The starting design was a helical minibinder of 84 residues, modelled against the nucleoid-associated protein ENW14_04160 from the Terrabacteria group.

Target sequence: MAQQLQKLQEEMMKTQEALGQETVEASVGGGVVKVVMTGHLEVRSVTISPEVVNADDVEMLQDLIVAAVNEAIVKAQALAAERMSALTGGLGLPGLF

Starting binder: SPREIERARRLLREMIELVREFARRHPEFGPQADRLLRRLRRAERDPRAIRQGFRAFRIRMEAFYDETRDRAFLRRATRLVREL

Computed backbone of the complex, before any changes:
């Protein structure tokens, strides 16, 4: 019991640290804005097509960036949940979570 | 040509109606829909703005699908874009 819990805590820490090196990508508007984000919700890059860079329509670009960032957050949270679920299933410790 | 402009105006009116319907179904996107409607109405009045209006419509409707996963509006938007 106590030894199994300590092992799980160690593996959870390792998994949490590894998520900082994993990325997801959100692509919106047919690919005109793309955001790459880590499992720690850190934005690594934003790619913007010149097609949507227009001084007379900054608001559309702003809306697209918000959409891409929010989608990236959803994907990054799903990635983290998947990794934690795989960890608990792999250790055979149902009922501890 | 006058015929091409008239055809473009008919497509813009259909696009305006689709965006209005989308906004009624997804009121949380009201501000974004209103901004798109302003651009489409500007294109309806000014032939020089028609290409920008069509481009904005295509891009924004695809983003609306990314945000809502409401496929019905994307299918209808894609049909209108194909008539360009």

The binder's third helix lay across the target, setting I59 against target V32, E51, V52 and L64, and E62 and D66 along the target's G29–G30 loop. Arginines on the second and third helices formed salt bridges with target E51, D57, E59 and D63. All structures and binding effects described here were computed, not measured. Each variant was compared with the reference, the best design up to that point.

## Variant 1: R55F/A56F/D66H

Binder R55 had rested against target E51 and A56 against M60, while D66 touched target V28 and hydrogen-bonded to the G29 backbone. The variant ranked worse. No reliable binding arrangement emerged, and the three mutations could not be judged separately.

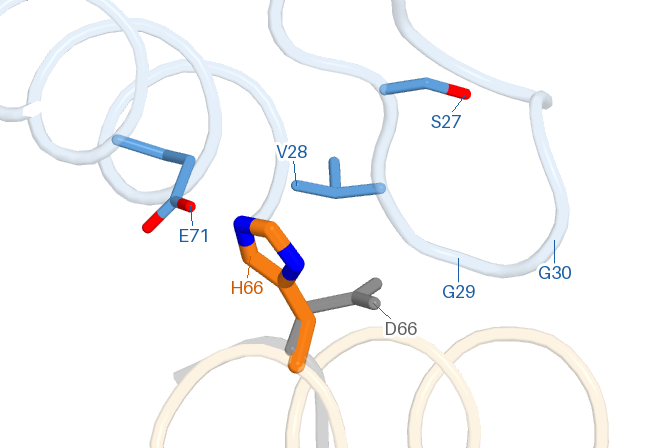
D66H, overlaid on the earlier pose near target V28, G29 and G30, with the old side chain gray, the new one orange and target residues blue. These views use one predicted model apiece and draw its polar contacts as dashes; only those that persist from model to model count as bonds in the text.

## Variant 2: A63L

Binder A63 had only grazed target G29 and L64. Leucine was predicted to stabilize the complex greatly, and this variant became the reference. L63 packed against target D63 and L64, probably filling space that alanine left empty. Among other rearrangements, binder R60 gained contact with target M60 and a salt bridge to D63.

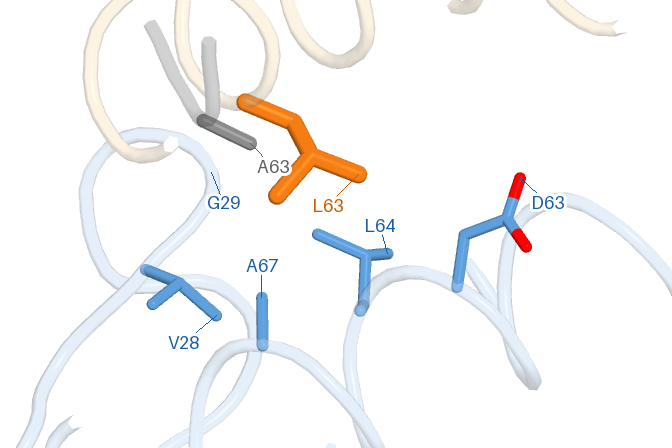
A63L with target G29, D63, L64 and A67.

## Variant 3: D66I

Binder D66 had contacted target V28 and the G29 backbone. The replacement ranked lower. I66 merely brushed target A67, and the binder shifted, losing the R58 salt bridge to target E51. Isoleucine's side chain cannot hydrogen-bond, so a polar anchor may have been lost.

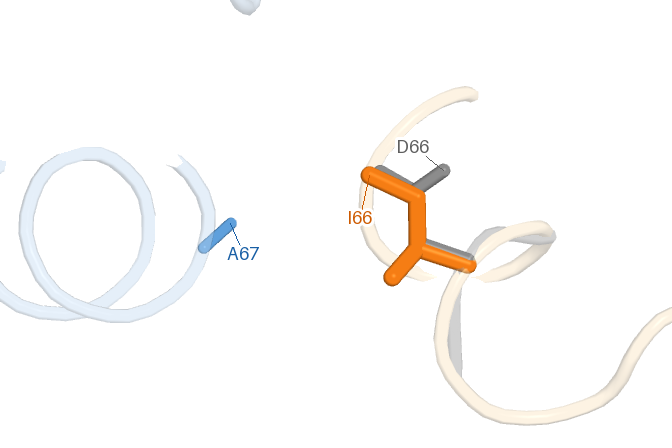
D66I near target A67, with the old binder overlaid on the new pose.

## Variant 4: R39A/Q52T/R60Y

Binder R39 had bonded to the target D56 backbone and paired with D57, Q52 had skimmed target N54, and R60 had engaged target M60 and D63. The combination was inferior by the score. A39 and T52 made no lasting contact, while Y60 kept both partners but traded a salt bridge for a hydrogen bond. Removing two positive charges beside an acidic surface was a plausible cause.

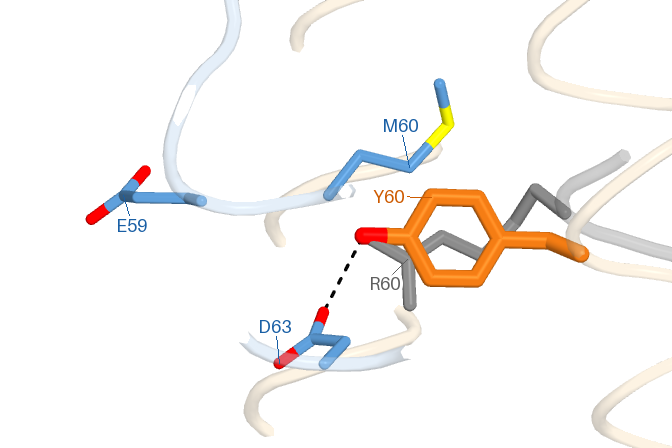
R60Y with target E59, M60 and D63.

## Variant 5: R39A/E62F/R69G

Binder R39 had held target D56 and D57, E62 had lain against target G29 and G30, and R69 had lightly touched target E71. This variant ranked far worse. Its placement was too uncertain for contacts to explain the result.

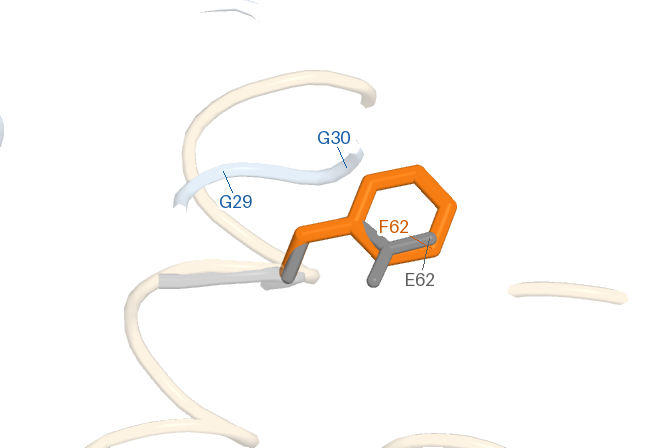
E62F beside target G29 and G30.

## Variant 6: R39Q/R60D/R69H

The binder's three arginines had faced target D57, D63 and, loosely, E71. Replacing them was predicted to destabilize the complex severely. No dependable pose was found, though an aspartate at position 60 might have repelled target D63.

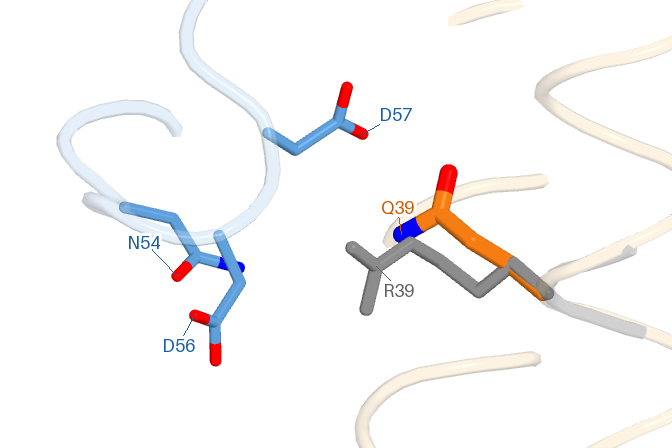
R39Q, overlaid on the earlier pose near target N54, D56 and D57.

## Variant 7: I59L

Binder I59 had nestled among target V32, E51, V52, M60 and L64. Its isomer ranked far lower. L59 touched only target G29 and M60, and the binder's R58 salt bridge to target E51 disappeared. Leucine branches one carbon farther from the backbone, which suggested that this site demanded a particular shape as well as hydrophobicity.

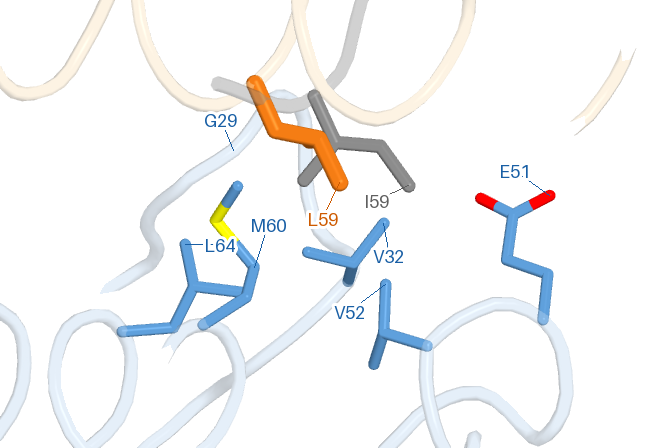
I59L among target G29, V32, E51, V52, M60 and L64.

## Variant 8: E67L

Binder E67 had made only marginal contact with target A67. The mutation ranked better and was carried into the reference. Leucine's contact was just as marginal, so packing did not explain the gain. Removing a negative charge near an acidic target may have helped.

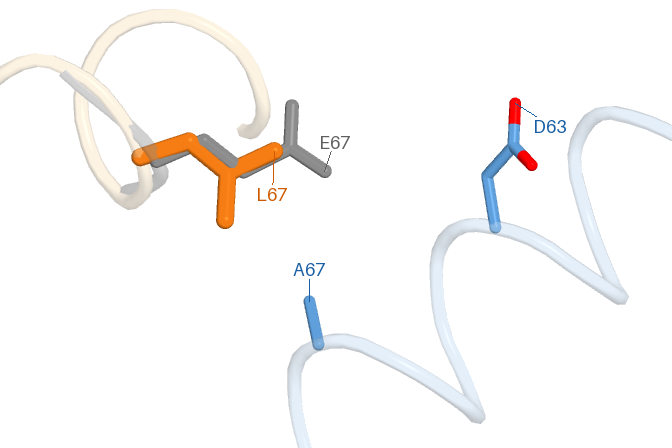
E67L near target D63 and A67.

## Variant 9: I5V/F29L/Q52H

Binder I5 and F29 had no persistent target contact, and Q52 had grazed target N54. The variant was superior by the score, and all three mutations were retained. H52 hydrogen-bonded to target N54 and D57 and packed against D57, while V5 and L29 stayed off the interface. Histidine offered the most visible explanation, but was never tested alone.

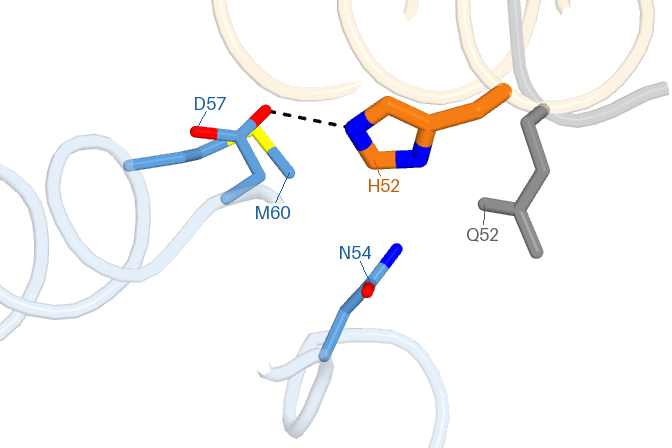
Q52H with target N54, D57 and M60.

## Variant 10: R58I/E62Y/R69K

Binder R58 had paired with target E51, E62 had lain along target G29 and G30, and R69 had no stable partner. Together, the mutations ranked much worse. Y62 still met the glycines, but I58 and K69 held no contact, and binder R60 switched its salt bridge from target D63 to D57. Losing the charge pair with E51 may have contributed.

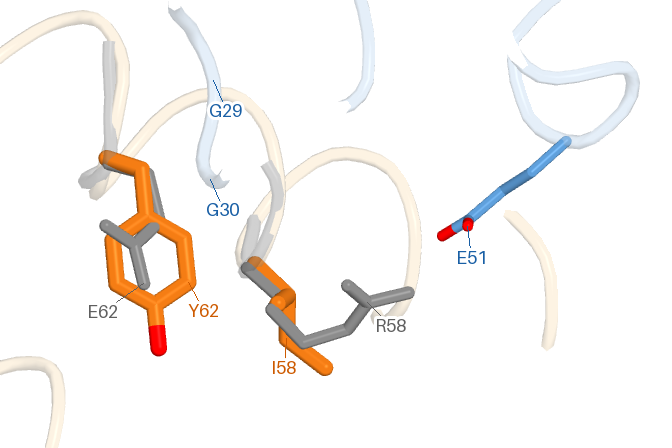
E62Y and R58I near target G29, G30 and E51.

## Variant 11: R39K

Binder R39 had bonded to the target D56 backbone and formed a salt bridge with D57. Lysine ranked about the same, leaving the reference unchanged. K39 kept the backbone bond and the packing on D57 without the salt bridge, so that pairing appeared dispensable when a long, positive side chain remained.

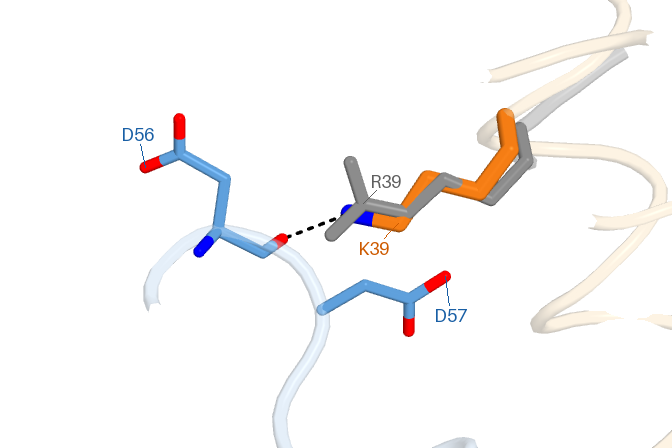
R39K with target D56 and D57.

## Variant 12: A56K

Binder A56 had sat against target M60. Lysine here was predicted to destabilize the complex. K56 kept that contact and formed a salt bridge with target D57, but binder H52 lost its hold on D57, and R38 its bridge to target E59. The new interaction seemed to come at the expense of existing ones.

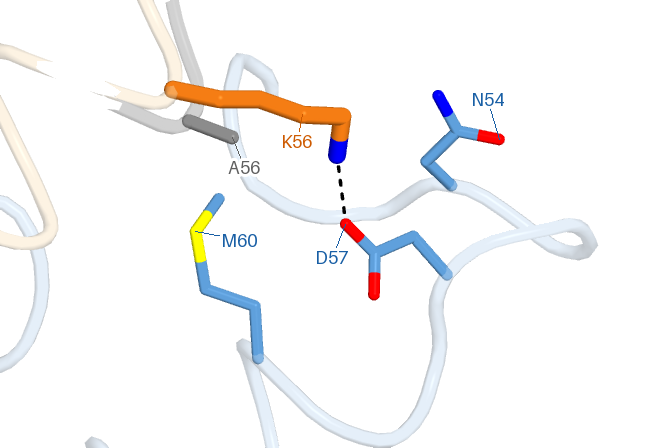
A56K with target N54, D57 and M60.

## Variant 13: R55H/R58K/I59S

Binder R55 and R58 had both engaged target E51, beside the hydrophobic contacts of I59. The variant was far inferior by the score and yielded no credible pose. A small, polar serine probably could not replace isoleucine's packing, though the other mutations may have shared the blame.

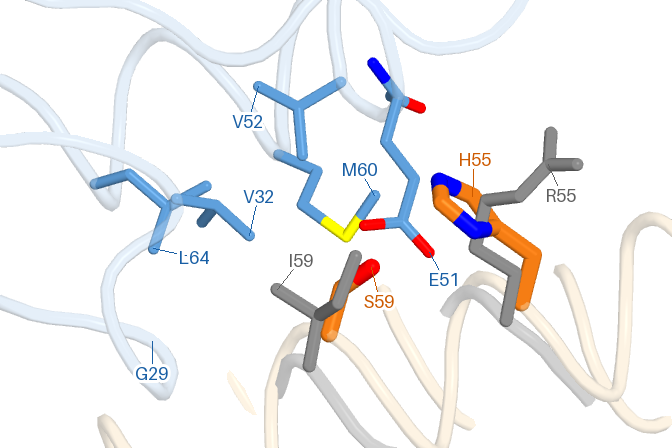
I59S and R55H, overlaid on the earlier pose near target V32, E51, V52, M60 and L64.

## Variant 14: R55K

Binder R55 had leaned on target E51. The ranking was essentially unchanged, and the reference kept arginine. K55 preserved the packing and added a hydrogen bond to the E51 backbone, while binder A56 lost touch with target M60. Either long, basic residue apparently suited this position.

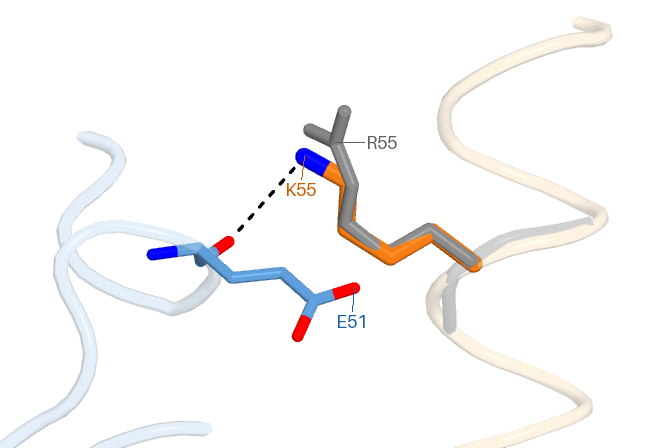
R55K beside target E51.

## Variant 15: Q32N/R38Q/L63V

Binder Q32 had contacted target D63, R38 had paired with target E59, and L63 had packed against target D63 and L64. This set ranked lower. All three replacements were shorter and made only glancing contacts, suggesting that reach mattered, although no single mutation was isolated.

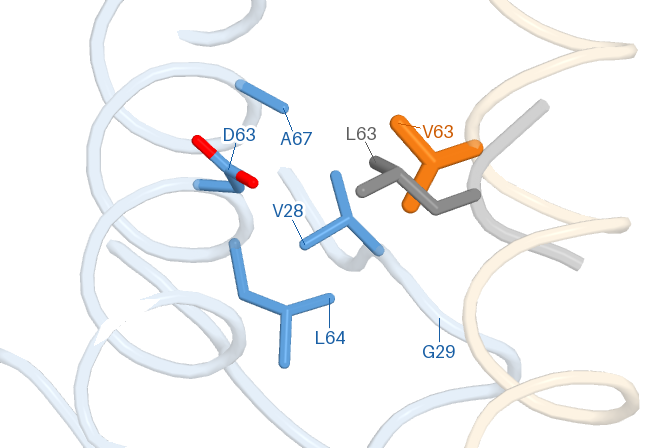
L63V with target G29, D63, L64 and A67.

## Variant 16: L63K

Binder L63 had rested on target D63 and L64. With lysine, the design ranked far worse. No trustworthy pose remained. Despite the neighbouring aspartate, the site probably favored nonpolar bulk over charge, consistent with leucine's advantage over alanine.

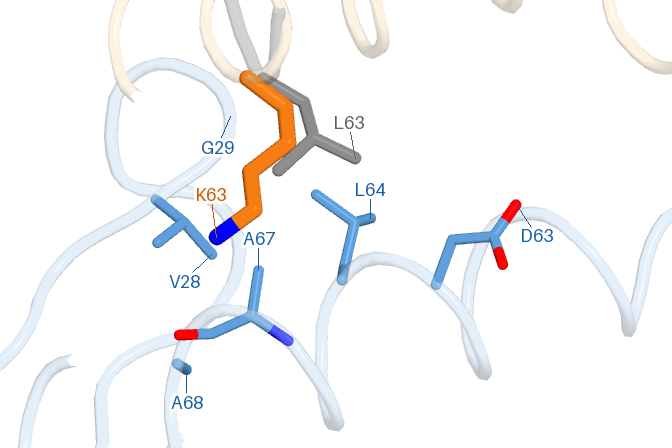
L63K, overlaid on the earlier pose near target V28, D63, L64 and A67.

## The resulting design and its lessons

The best design overall was variant 9, carrying I5V/F29L/Q52H/A63L/E67L. It ranked far higher than the starting design, and its interface was predicted with confidence.

Final binder: SPREVERARRLLREMIELVREFARRHPELGPQADRLLRRLRRAERDPRAIRHGFRAFRIRMELFYDLTRDRAFLRRATRLVREL

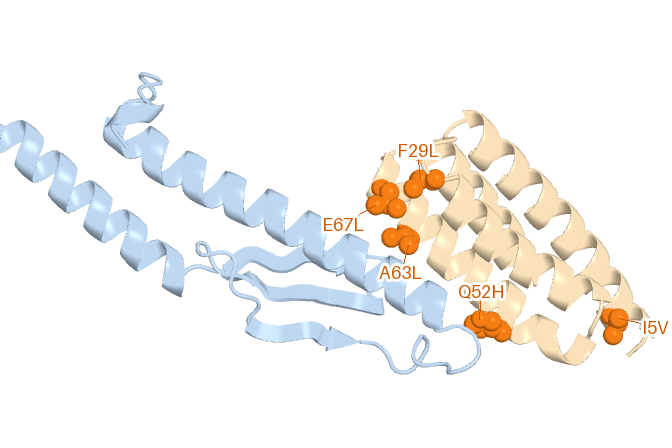
The final complex, with the target pale blue, the binder pale orange and the side chains that differ from the start as orange spheres.

The predictions favored a closely fitted hydrophobic centre on the binder's third helix: isoleucine at 59 against target V32, V52, M60 and L64, and leucine at 63 against target D63 and L64. Nearby, they preferred alanine to lysine at 56, aspartate to isoleucine at 66 beside the target G29 backbone, and leucine to glutamate at 67.

Around this centre, the favored design met the target's acidic residues with binder R35, R38, R39, R58 and R60, and its N54–D57 loop with H52, although most of these were never tested singly. Lysine served about as well as arginine at 39 and 55. The changes to avoid, by these predictions, were reshaping the side chain at 59, shrinking or charging the one at 63, and removing several of the surrounding positive charges at once.